# Shaping a minibinder against a phage tail tube protein

The binder covered a face of β-strands, rich in threonine and serine, on the phage tail tube protein from Arsenophonus. Beside those strands lay loops carrying both hydrophobic and charged side chains.

Target sequence: MAQISYDVDATTVILGGRILSDFIAGTTVQITFPNPDTSRFNGSGGSVSVAKRTDAKVSELEFHILRGSADDVWLSSLQGSGEVTLLNASVSTLYKLDGKAKTETFTFTGGSITDQPQFTFANTDHNAEMTYKLQFRDFNRSI

Starting binder, 64 residues: SRLEMQLTEAFVDVQQALAAAGGDLEDPDVRRAIARLIRIARKLPPFSEDSARKNIRRIRRFLQ

Structure prediction before any mutation:
Amino acid sequence: MAQISYDVDATTVILGGRILSDFIAGTTVQITFPNPDTSRFNGSGGSVSVAKRTDAKVSELEFHILRGSADDVWLSSLQGSGEVTLLNASVSTLYKLDGKAKTETFTFTGGSITDQPQFTFANTDHNAEMTYKLQFRDFNRSI
Amino acid sequence: SRLEMQLTEAFVDVQQALAAAGGDLEDPDVRRAIARLIRIARKLPPFSEDSARKNIRRIRRFLQ
């Protein structure tokens, strides 16, 4: 299982055509690949075979939204829908390499919110964090 | 969708223009890229110009 984490200040998340902005300061946008790219089979006598997994493109996107924000209201409305409409997303990150700014973009297709949001309380109820997680059928990375 | 792909491309263009301009929001190429981004975003129902501009300000802060 591999995971990539991006600081919210360097990252743009577009989900279902909405540009998200209400991230909790100091948190990250996380992309997780829960399935390995290949399957490994060890035979008796030490032989090994490797095959490409059909679910290798499955990915999870996780981010942290301020409770009660416009983004939270919108995301919550998607969970309340009785319709099964799959979402697309993109995560675009700007970073510096050798003094030059570079852009990395992940695009995701066939996604839906997988978990009910988790409440994370800080020192007061007013600082409640809404953690959203989506799982996507496929992704593509572009640099 | 086609509009969603165009939105992603438009935002990447803003990121790249802003990086090339050193974070200068008044740079003509930056202003044009932002204008195009907003035009595309308005065609998508969950539009929020304020959210787009918040993201642009965060990116500028990262570049500086």

The binder's first helix lay across the strands, while its third reached target D9, A10 and the loop from I19 to D22. All structures and outcomes here came from computation, with no experimental measurement. Each round modified the running best, initially the starting binder, and was compared with it.

## Round 1: K54→L/N55→Y

The predicted effect of K54→L/N55→Y was a decrease in binding. In helix 3, leucine gave up the lysine's salt bridge to target D22. Tyrosine kept the hydrogen bond to the target's L20 backbone and added packing against its T11, T12 and S21. The lost charge pair may have outweighed that packing, but neither substitution was tested alone. Both were dropped.

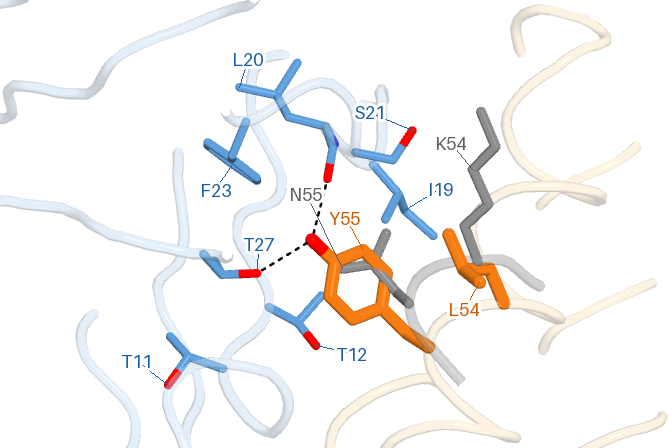
K54→L/N55→Y near target T11, T12, I19, L20 and S21, with old side chains gray, new ones orange and target residues blue. The close-ups each come from a single predicted structure, whose polar contacts are dashed; some don't hold up in repeat predictions, and the text doesn't count them.

## Round 2: F11→T

Bearing F11→T, the binder was predicted to bind far more strongly. The helix 1 phenylalanine had rested against target T12 and I19, whereas threonine met T12 and I14. One turn along, binder Q15 gained hydrogen bonds to target T12 and T103 and contact with S92, although a few contacts elsewhere disappeared. The smaller side chain probably let the helix settle against the polar strands. This became the running best.

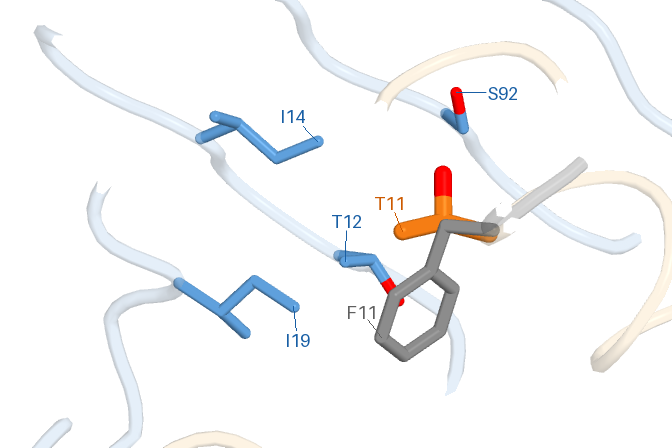
F11→T beside target T12, I14, I19 and S92.

## Round 3: L7→F

Computation for L7→F gave weaker binding. The ring kept leucine's contacts with target I14 and G17 and also reached R18 and I19. Nearby in helix 1, however, E4 and T8 lost their hydrogen bonds to target N88 and S90, suggesting that the bulk displaced the helix. Leucine stayed.

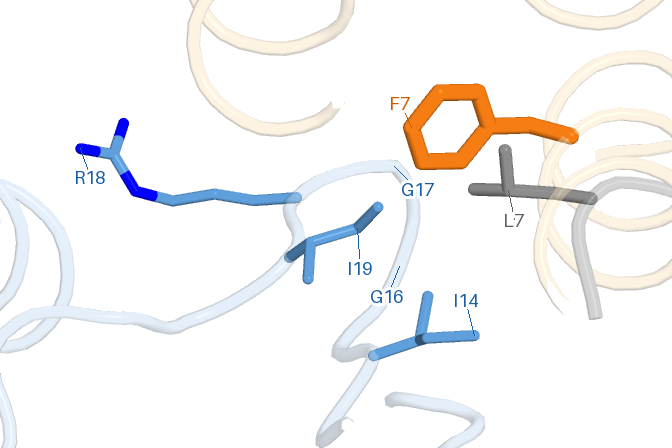
L7→F beside target I14, G17, R18 and I19.

## Round 4: Q15→M/S48→D

For Q15→M/S48→D, predicted binding hardly changed. Methionine gave up glutamine's hydrogen bonds to target T12, T103 and the S92 backbone, and lay along S92, T93 and L94. In the binder's loop, aspartate formed a salt bridge with target R18, which serine had only grazed. The trade brought no net benefit and was not kept.

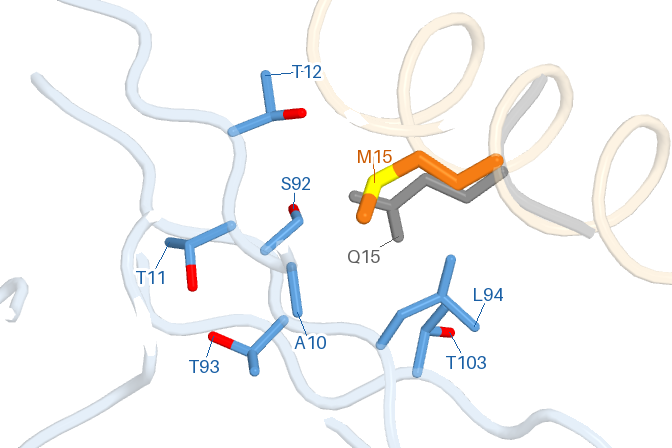
Q15→M among target T12, S92, T93, L94 and T103.

## Round 5: L44→E

With L44→E, the binder was expected to bind far less strongly. This loop leucine had leaned on target G17, while glutamate found no lasting partner. Glycine has no side chain to pair with a charge, so a hydrophobic neighbor plausibly suited it better. Glutamate was discarded.

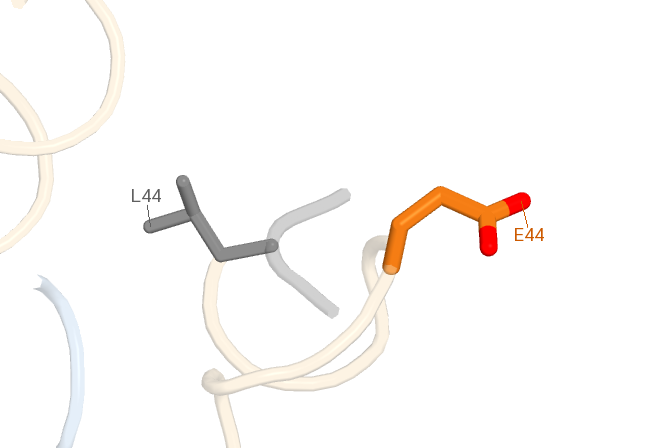
L44→E, with the old binder laid onto the new pose and no target residue close enough to draw.

## Round 6: L44→Q

Modelling L44→Q yielded weaker binding. Glutamine still touched target G17, so the contacts alone did not explain the decline. Leucine's nonpolar character may have mattered, and it was retained.

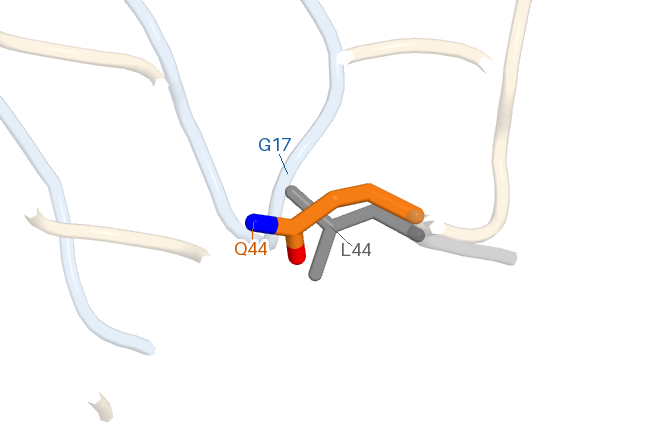
L44→Q next to target G17.

## Round 7: L44→K

The predicted result of L44→K was a large decrease in binding. Lysine also reached target G17, and binder R61 gained a salt bridge to target D9, but binder Q15 lost its hydrogen bond to target T103. All three polar replacements thus fell short, the charged ones most, consistent with a cost for partly burying them. Leucine remained.

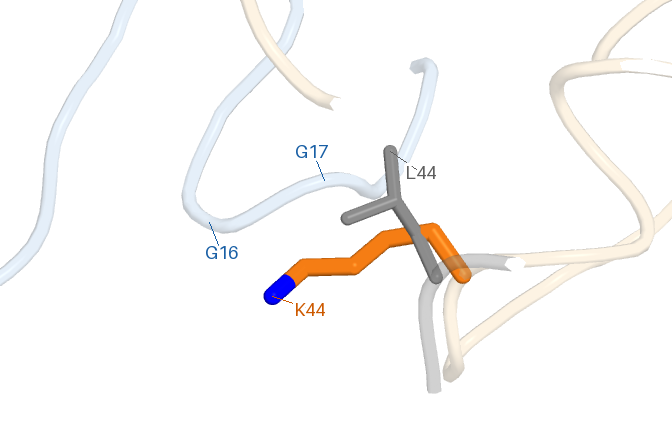
L44→K next to target G16 and G17.

## Round 8: F62→I

Carrying F62→I, the binder was predicted to bind less strongly. Near the end of helix 3, phenylalanine had spanned target D9, A10 and L94. Isoleucine kept the first two but was apparently too short to reach the hydrophobic L94, so the ring stayed.

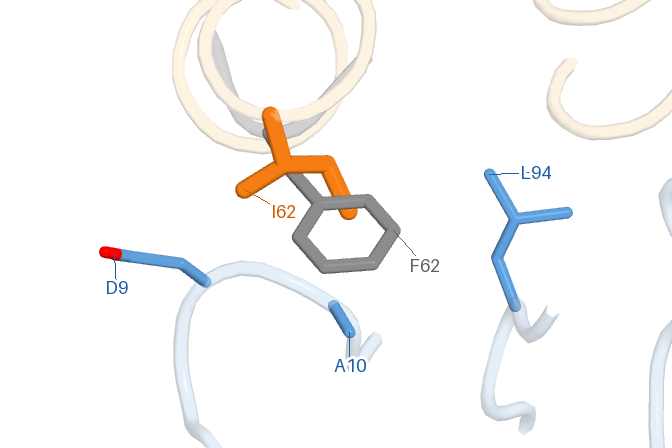
F62→I with target D9, A10 and L94.

## Round 9: F47→M/R58→M

Computed binding for F47→M/R58→M was weaker. Binder loop position 47 had no stable target contact before or after. In helix 3, M58 still lay against target V8 and D9, but lacked arginine's salt bridge to D9 and hydrogen bond to the S21 backbone. That loss was a plausible cause, though an effect of position 47 could not be excluded. Neither was kept.

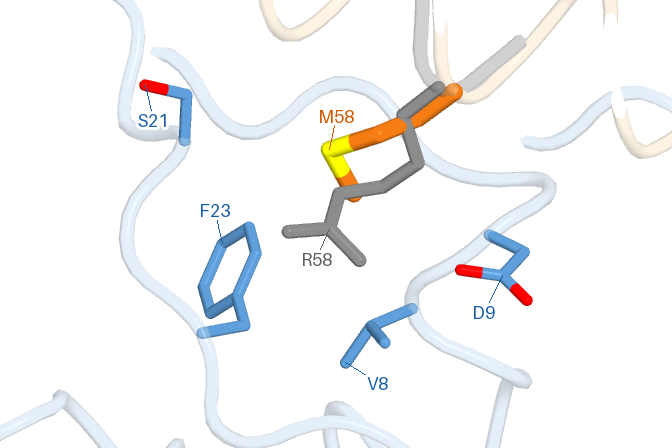
R58→M with target V8, D9, S21 and F23.

## Round 10: S48→F/A52→R

For S48→F/A52→R, the prediction was a steep fall in binding. The loop phenylalanine made fuller contact with target R18 than serine had, but arginine in helix 3 lost alanine's contact with target I19. Binder S51, N55 and I59 lost interactions too. The larger side chains may together have unseated helix 3, and both were dropped.

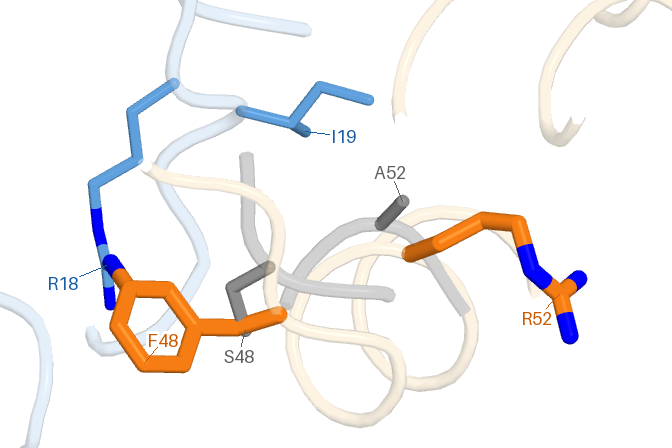
S48→F/A52→R beside target R18 and I19.

## Round 11: Q15→M

Bearing Q15→M alone, the binder was expected to bind about as strongly as before. Methionine again exchanged hydrogen bonds for packing along target S92 to L94, which seemingly compensated even for binder R58 losing its polar contacts. Comparison with round 4 suggested that S48→D had added little. Glutamine stayed.

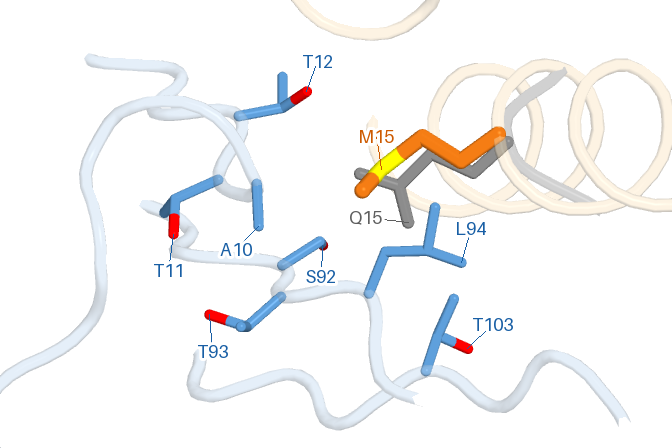
Q15→M near target T12, S92, T93, L94 and T103.

## Round 12: L37→F/R58→W

Computation for L37→F/R58→W gave much weaker binding. Position 37, in helix 2, touched target I19 with either side chain. Tryptophan at 58 still met target D9 but lost the salt bridge, the V8 contact and the bond to the S21 backbone. This echoed round 9, although crowding by binder F37 could also have contributed. The pair was discarded.

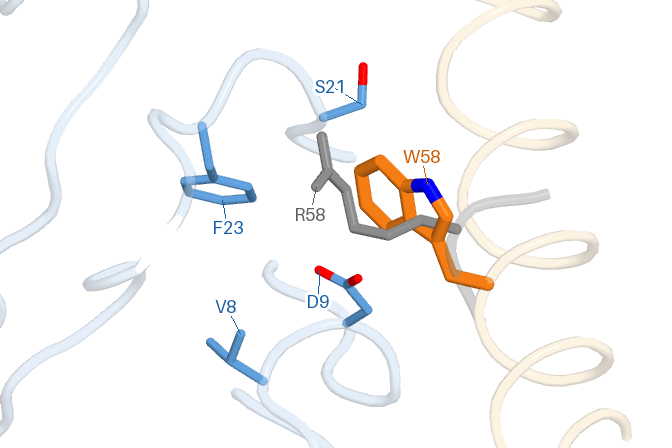
R58→W with target V8, D9, S21 and F23.

## Round 13: P46→A/R60→A

The predicted effect of P46→A/R60→A was an increase in binding. Alanine in the binder's loop sat against target R18 and W74, as proline had, and position 60 in helix 3 had no persistent target contact in either form. The contacts did not explain the gain, and neither substitution could be credited alone. Both joined F11→T in the running best.

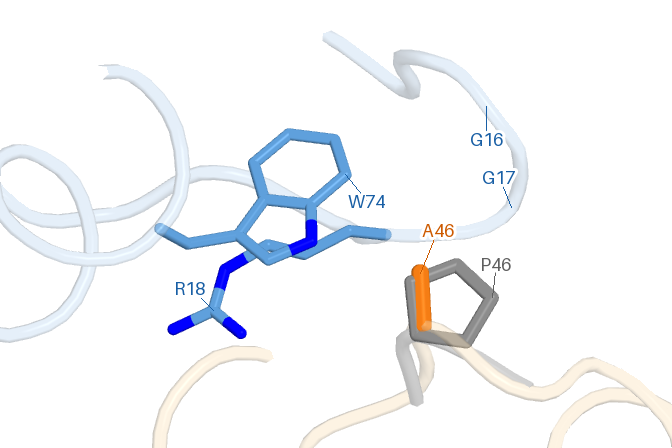
P46→A near target G16, G17, R18 and W74.

## Round 14: N55→Q

With N55→Q, the binder's predicted binding strength was essentially unchanged. The longer amide in helix 3 kept a hydrogen bond to the target's T11 backbone and exchanged one to T12 for one to the V8 backbone. Binder I59 and Q15 lost contacts, perhaps offsetting any benefit of the extra reach. Asparagine was retained.

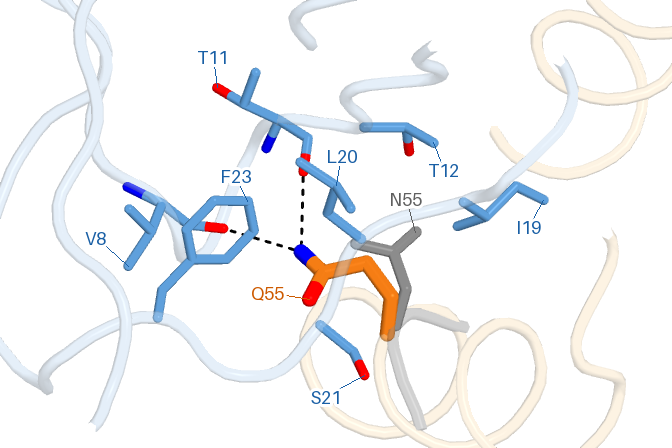
N55→Q among target V8, T11, T12, I19, S21 and F23.

## Round 15: N55→D/I59→L

Modelling N55→D/I59→L left binding about the same. Aspartate kept the hydrogen bond to target T12 but not the one to the T11 backbone. One turn along, leucine held on to target A10 and traded T11 for L94. Binder R58 lost its salt bridge and switched backbone partners. These shifts appeared to balance, and the running best stood.

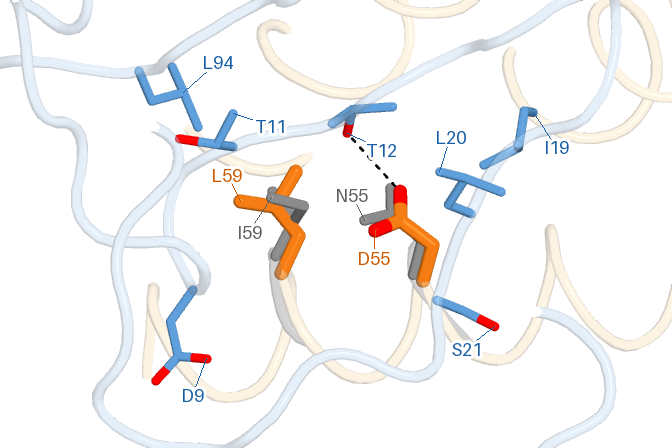
N55→D/I59→L among target T11, T12, I19, S21 and L94.

## Round 16: T8→V

For T8→V, no appreciable change in binding was predicted. Valine, similar in shape to threonine, preserved helix 1's packing against target S90 without the hydrogen bond, which therefore seemed dispensable. The substitution was not adopted.

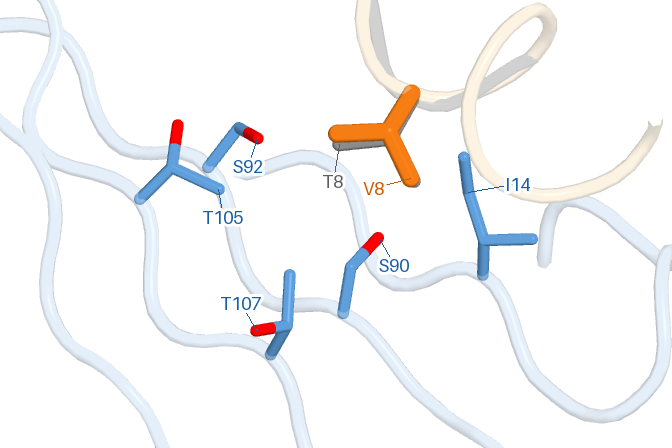
T8→V near target I14, S90, S92, T105 and T107.

## What this target wants from a binder

The overall best design came from round 13 and carried F11→T/P46→A/R60→A. It was predicted to bind far more strongly than the start, and its interface was modelled with confidence.

Final sequence: SRLEMQLTEATVDVQQALAAAGGDLEDPDVRRAIARLIRIARKLPAFSEDSARKNIRRIARFLQ

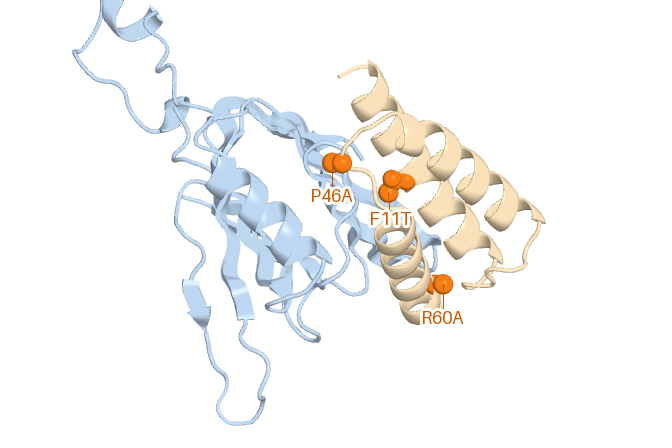
The final complex, with the target pale blue, the binder pale orange and side chains that differ from the start as orange spheres.

In binder helix 1, the predictions favored a close fit to the strands: threonine at 11 and leucine at 7, each preferred to phenylalanine. Position 15 accepted either glutamine's hydrogen bonds or methionine's packing, and position 8 accepted threonine or valine. In the binder's loop, they favored hydrophobic L44 against target G17, along with alanine at 46, tested only together with alanine at 60.

In helix 3, they favored aromatic F62 beside target D9 and A10, and tolerated conservative changes at 55 and 59. Paired substitutions suggested, less firmly, keeping positive K54 and R58 opposite target D22 and D9, and small A52 against target I19. The changes to avoid, by these predictions, were polar or charged residues at binder position 44, removal of those positive charges, and added bulk around target I19.